Interviewer: The target is a DUF190 domain-containing protein from Gammaproteobacteria: MKVETLSTLRIYIPSGTRVKASGFMKKLTAPPLSHYLLRQARAEGVPQAIIHNVSAGYLVGMKISYSHHEIKAGTHPECLELIGHVAELKKFIADYEEHLEGLRCIISMSEEHTIISEEVLP

The starting binder is this nanobody: EVQLVESGGGLVQPGGSLRLSCAASGFDFSKFYMSWVRQAPGKGLEWVATIWPDGDYIDYVDSVKGRFTISRDNAKKSLYLQMNSLRAEDTAVYYCAAIDFSGPKPSKPSAYRGQGTLVTVSS

Predicted complex (target, then binder):
Amino acid sequence: MKVETLSTLRIYIPSGTRVKASGFMKKLTAPPLSHYLLRQARAEGVPQAIIHNVSAGYLVGMKISYSHHEIKAGTHPECLELIGHVAELKKFIADYEEHLEGLRCIISMSEEHTIISEEVLP
Amino acid sequence: EVQLVESGGGLVQPGGSLRLSCAASGFDFSKFYMSWVRQAPGKGLEWVATIWPDGDYIDYVDSVKGRFTISRDNAKKSLYLQMNSLRAEDTAVYYCAAIDFSGPKPSKPSAYRGQGTLVTVSS
Repeated sequence: MKVETLSTLRIYIPSGTRVKASGFMKKLTAPPLSHYLLRQARAEGVPQAIIHNVSAGYLVGMKISYSHHEIKAGTHPECLELIGHVAELKKFIADYEEHLEGLRCIISMSEEHTIISEEVLP
Repeated sequence: EVQLVESGGGLVQPGGSLRLSCAASGFDFSKFYMSWVRQAPGKGLEWVATIWPDGDYIDYVDSVKGRFTISRDNAKKSLYLQMNSLRAEDTAVYYCAAIDFSGPKPSKPSAYRGQGTLVTVSS
């Protein structure tokens, strides 16, 4: 069995949040922030990144939101989760801080446990 | 020089189909988020659809879901919009738009738009 220290970065994003852009055309076509950051995490070499869908919840200062309402509220929470070494995750926050302003970002320490069978070796 | 040239617009009856094309040159097409936007007579611009650089994410405005299909061919530097089951409210000038959202500090993000192609849906 192999044990490794990894960190988890959770970024909590209102679903209506778009990538910040100046200019009318850019604002009109700006992608969802959570999806943009997911793609950037892949490009930066973060080993694992996942957007967690939220069935119900609220972010700081916002009302409770449910995922299946016919009127989709832009305040509905999303959680982008990155797993990697703490230095990588801190670098990601620093590199993308302009896009993360006002968002809750939480880094947690984790242990990864890898189960390895000695009977099946290459 | 950056160019985006739309084609394929025309007059079509309700329920008909059209396929729009956008030929791109003068920039690294494969790194750009590509979108279709439209402007109906006397109205503002409306976002229609977006496709990401490698095609792994596609989104549409609700009013066209199930009827329109956006696609791209990075080797041909071309963007497409297949429009089926056309309605009178789809009448608009359709524009191809390219936006560079790559990198942590989107560079002076290059945003380009073509001259548009007119789609008229009328009996």

With each chain numbered sequentially, not by an antibody scheme, how does it sit?

Designer: Its framework residues V37, L45 and W47 cover a helical patch formed by the target's F24, M25, L28 and T29. CDR2 lies against target H35 and R39, while CDR3 stretches from target K26 and P31 to Y96 and H99. These structures and every binding outcome are computed, with nothing measured.

Interviewer: The first step pairs S35T with P53R. What happens?

Designer: The pair is predicted to be harmless, but brings no gain. Threonine touches target T29 as serine does, while the arginine puts a positive charge beside target R39, where proline rested. The starting design remains the template, the best so far, on which each step builds.

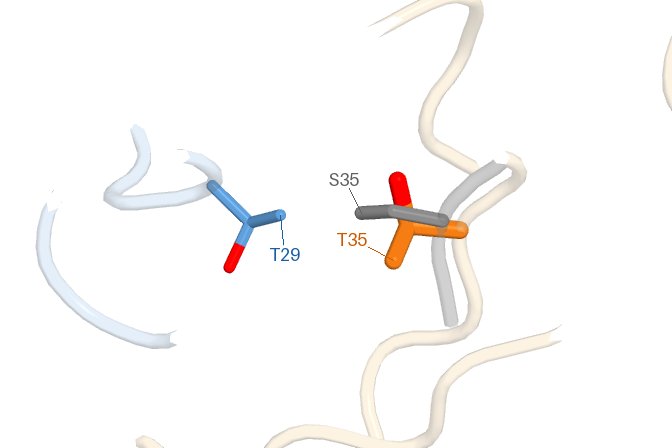
S35T beside target T29, with the old side chain gray, the new one orange and target residues blue. Each close-up shows one of several predicted models, with close polar atoms joined by dashes; some don't hold up in repeat predictions, and the text doesn't count them.

Interviewer: What about D54E?

Designer: The predicted effect is neutral, so the template stays. The longer acid gives up the salt bridge to target R39 and only grazes it, suggesting that this bridge is dispensable here.

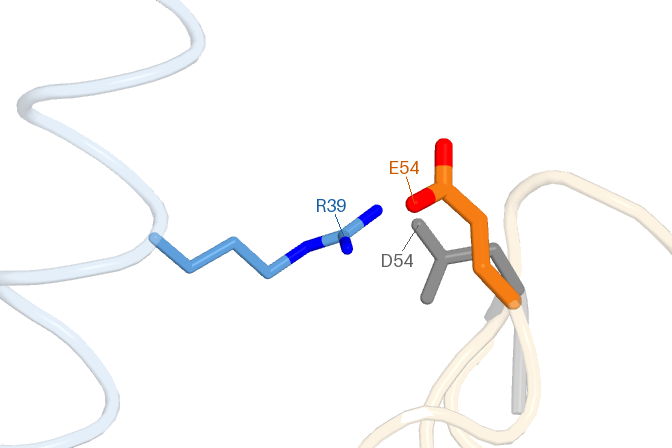
D54E with target R39.

Interviewer: And D54A with G103L?

Designer: That variant is predicted to bind worse. Alanine removes the acid facing target R39, and leucine adds bulk to a glycine whose backbone hydrogen-bonds to target Y36. No reliable pose emerges, so the cause stays open.

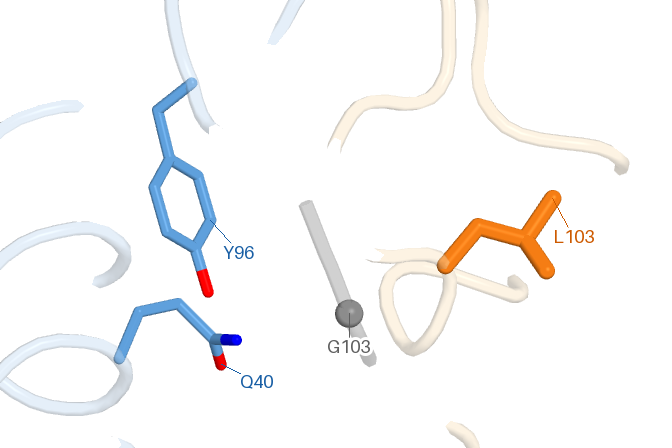
G103L with target Q40 and Y96.

Interviewer: How do I99T and G103K fare?

Designer: Expected affinity is about the same, and neither is kept. Threonine still leans on target K26 and trades packing against T29 for a hydrogen bond. The binder's backbone bond from position 103 to target Y36 disappears, but its F101 and S102 gain bonds to target Y36 and Q40, perhaps compensating.

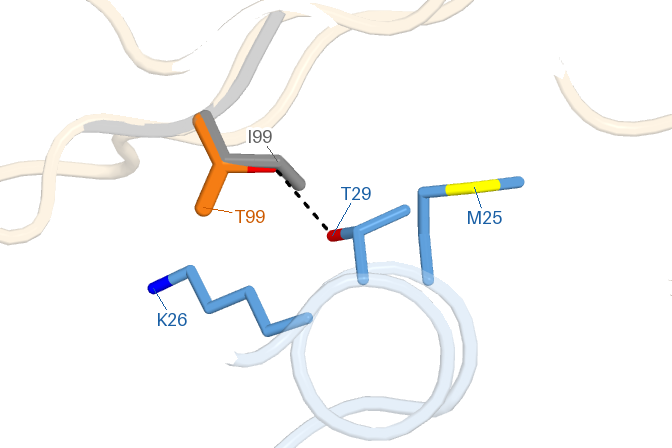
I99T with target M25, K26 and T29.

Interviewer: What does S107D do?

Designer: It is expected to enhance affinity, and it joins the template. The serine has no lasting contact, and aspartate only brushes target S22 and K26. Attraction to that lysine is plausible, although such faint contacts cannot establish it.

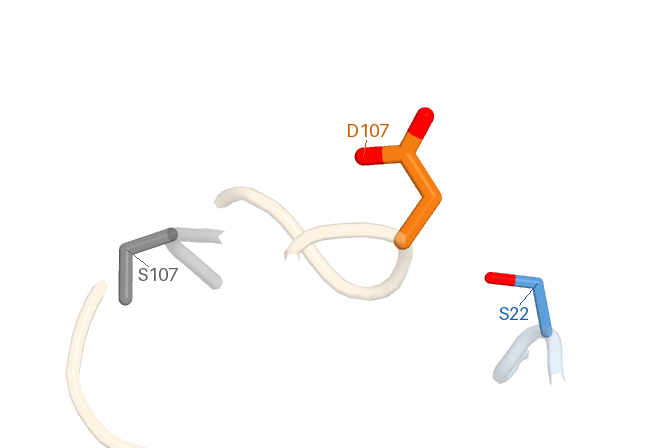
S107D near target S22, with the old binder laid onto the new pose.

Interviewer: And D107L at the same position?

Designer: The predicted effect is negative, so D107 stays. Leucine lies against target E98 and H99 instead, and binder F101 loses contact with target K26. The new packing apparently does not make up for the acid.

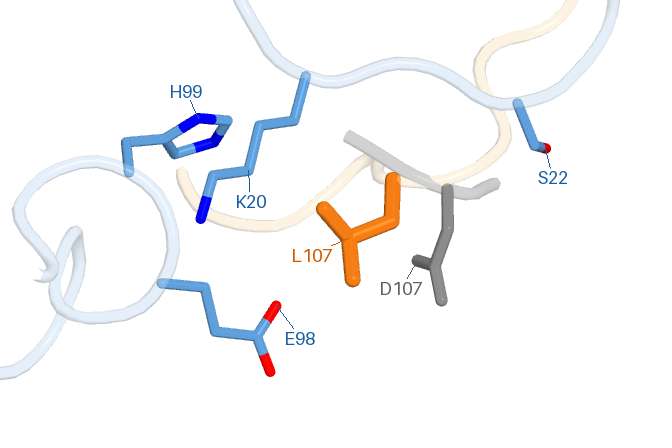
D107L with target K20, S22, E98 and H99.

Interviewer: The next step combines W52Q and P106L.

Designer: Together they are predicted to be helpful, and both enter the template. Glutamine gives up tryptophan's packing against target P31 and H35 but hydrogen-bonds to R39. Leucine nestles against target A21, Y36 and H99, with backbone hydrogen bonds to S22 and K26. Unlike proline, it has a backbone NH to donate, which may help, though neither mutation can be credited alone.

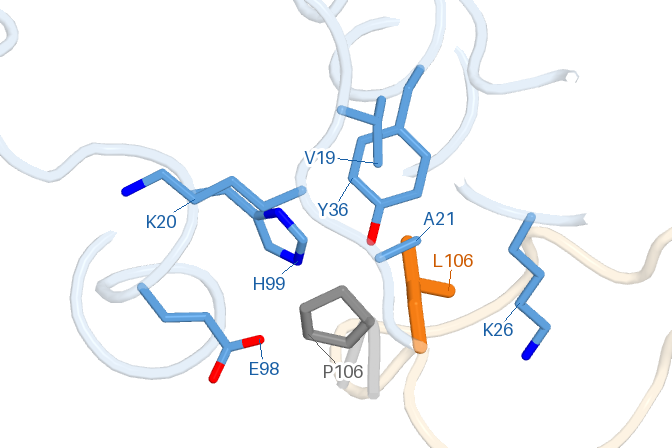
P106L with target A21, K26, Y36 and H99.

Interviewer: What comes of Y57H with A111D?

Designer: The result is superior by the score and becomes the template. Histidine keeps tyrosine's contacts with target P32 and H35 and adds a hydrogen bond to H35. Where alanine hardly reaches target M25, aspartate rests against it and forms a salt bridge with K26. Binder S110 also gains a hydrogen bond to that lysine. Either site, or both, could supply the benefit.

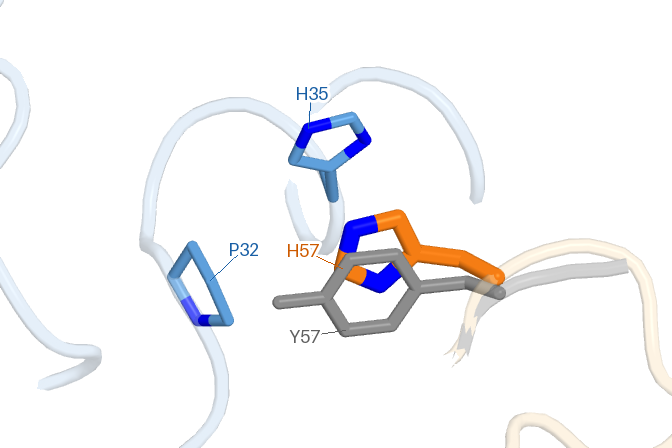
Y57H with target P32 and H35.

Interviewer: How about P104W?

Designer: It is expected to reduce affinity. Tryptophan preserves the contact with target Y96 and the backbone bond to H99, and also reaches D95. However, binder S110 loses its bond to target K26, so replacing the rigid proline may disturb the loop.

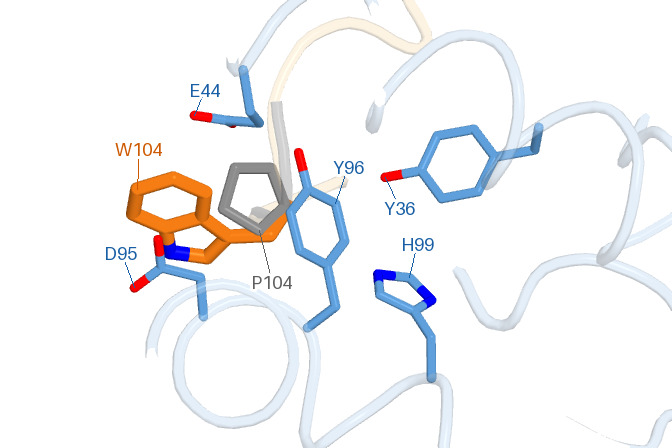
P104W with target D95, Y96 and H99.

Interviewer: And Q52W with I99T?

Designer: That combination is predicted to bind far worse. The restored tryptophan spreads over target P31, P32, H35 and R39, while binder H57 loses its hold on P32 and H35, as if the rings compete for space. Threonine touches target M25 and K26 but loses isoleucine's contact with T29, so it may share the blame.

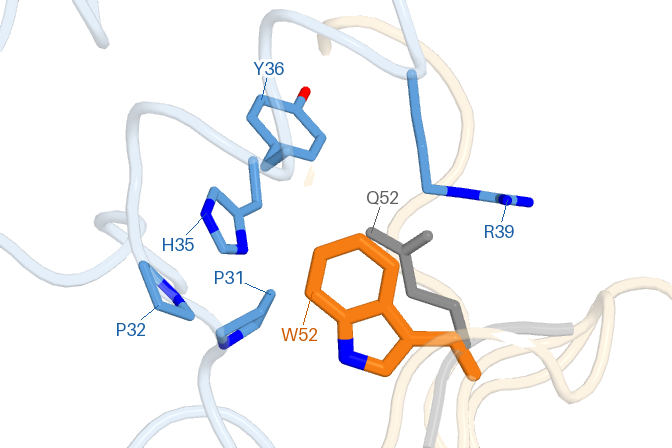
Q52W with target P31, P32, H35, Y36 and R39.

Interviewer: What does Q52D do alone?

Designer: Predicted binding is essentially unchanged, and the template keeps Q52. Aspartate gains a salt bridge with target R39, but the binder's H57, L106 and D111 lose polar links to target H35, S22 and K26, respectively. Gain and losses may cancel.

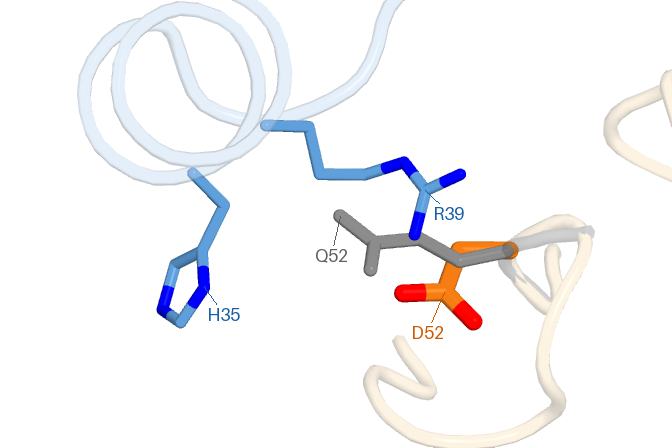
Q52D with target H35 and R39.

Interviewer: What follows from D59M and G103V?

Designer: They are predicted to be very harmful. In the template, D59 forms a salt bridge with target R18 and touches P32, while the binder's G103 backbone bonds to target Y36 and Q40. Methionine removes the charge, and branched valine may restrict the backbone, but there is no trustworthy pose to confirm either explanation.

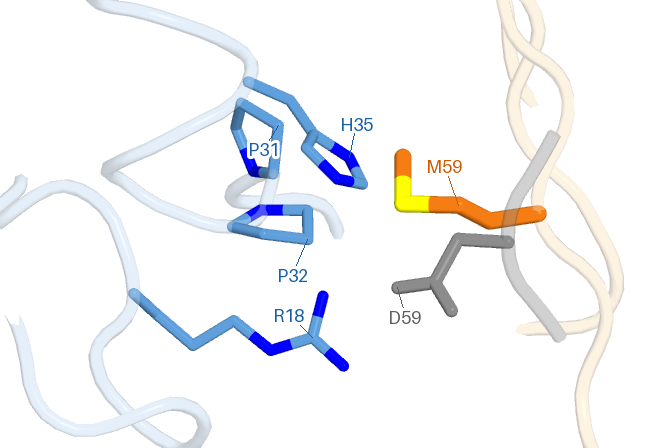
D59M with target R18, P31, P32 and H35.

Interviewer: And Y33G together with H57T?

Designer: This variant is inferior by the score. Glycine leaves target P31 without the tyrosine ring, and threonine touches target R39 in place of histidine's partners, P32 and H35. Binder D111 also loses its salt bridge. Uncovering the target's prolines is a likely cost.

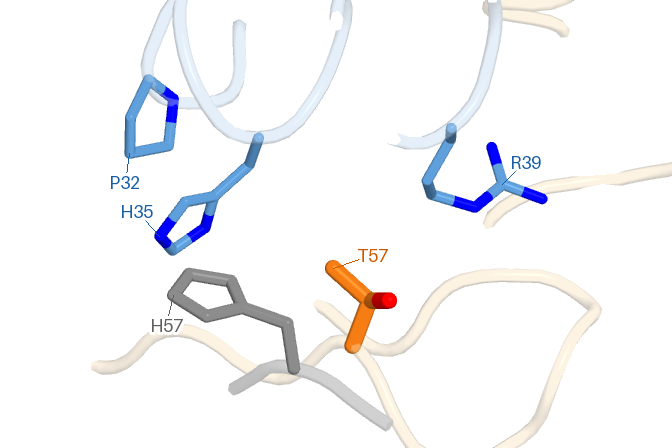
H57T with target P32, H35 and R39.

Interviewer: What about I99T with D107S?

Designer: The pair is expected to reduce affinity. Threonine hydrogen-bonds to target T29 where isoleucine packed, and serine, like aspartate, scarcely meets the target. Elsewhere, binder V37 leaves target M25, and binder L106 loses its backbone bond to target S22. The earlier S107D step makes the lost acid a reasonable suspect, without clearing threonine.

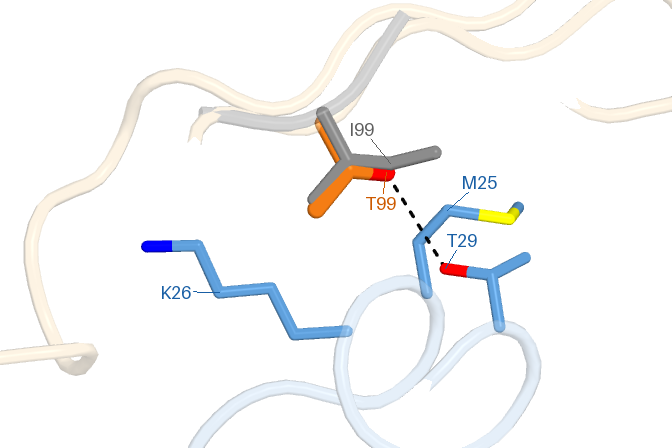
I99T with target M25, K26 and T29.

Interviewer: How do Y33W and D111T turn out?

Designer: Their predicted effect is strongly negative. Tryptophan keeps target P31 and reaches R39, but binder H57 loses its contact with target P32 and its bond to H35. Threonine stays against target M25 without the salt bridge to K26, and binder S110 lets go of that lysine too. Both regions may contribute.

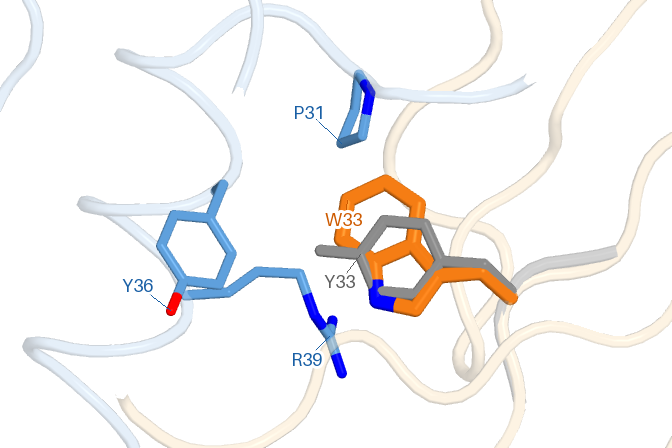
Y33W with target P31, Y36 and R39.

Interviewer: And Y33R with F101G?

Designer: That design is predicted to bind much worse. It removes both the tyrosine on target P31 and the phenylalanine covering target K26, A30, P31 and Y36. The variant has no dependable pose, so lost aromatic packing is only an inferred cause.

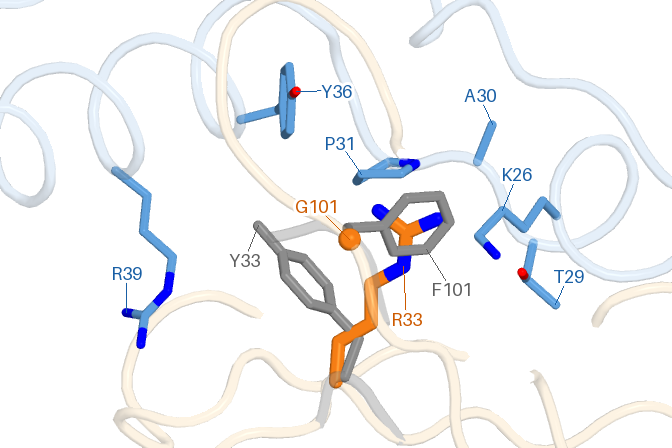
F101G and Y33R laid onto the earlier design's pose, with target K26, A30, P31, Y36 and R39.

Interviewer: Which design comes out best overall?

Designer: The template carrying W52Q, Y57H, P106L, S107D and A111D. It is predicted to bind far better than the start, with a confidently modelled interface: EVQLVESGGGLVQPGGSLRLSCAASGFDFSKFYMSWVRQAPGKGLEWVATIQPDGDHIDYVDSVKGRFTISRDNAKKSLYLQMNSLRAEDTAVYYCAAIDFSGPKLDKPSDYRGQGTLVTVSS

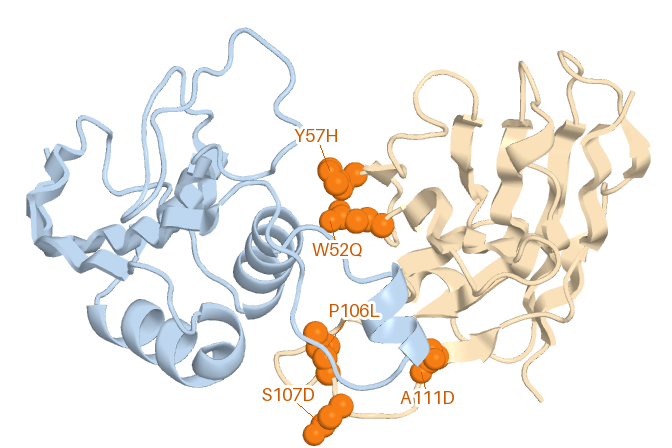
The whole final complex, with the target pale blue, the binder pale orange and side chains that differ from the start as orange spheres.

Interviewer: So what does this target want from a binder?

Designer: The predictions favor a nonpolar center with acids around it. The binder's V37, L45 and W47, never varied here, cover the target's patch from F24 to T29, with binder I99 alongside. The rings of binder Y33 and F101 meet target P31. Binder D54, D59 and D111 pair with target R39, R18 and K26, respectively, and aspartate is preferred at binder position 107 despite little direct contact.

In CDR2, the predictions favor glutamine or aspartate at 52, with histidine at 57 against target P32 and H35. In CDR3, they favor G103, P104 and L106, whose backbones hydrogen-bond to the target.

They argue against tryptophan at binder position 104 and leucine at 107. With less certainty, because the mutations come in pairs, they also discourage hydrophobic bulk at 103, tryptophan at 33 or 52 alongside H57, stripping the rings from 33, 57 or 101, and removing the acids at 59 or 111.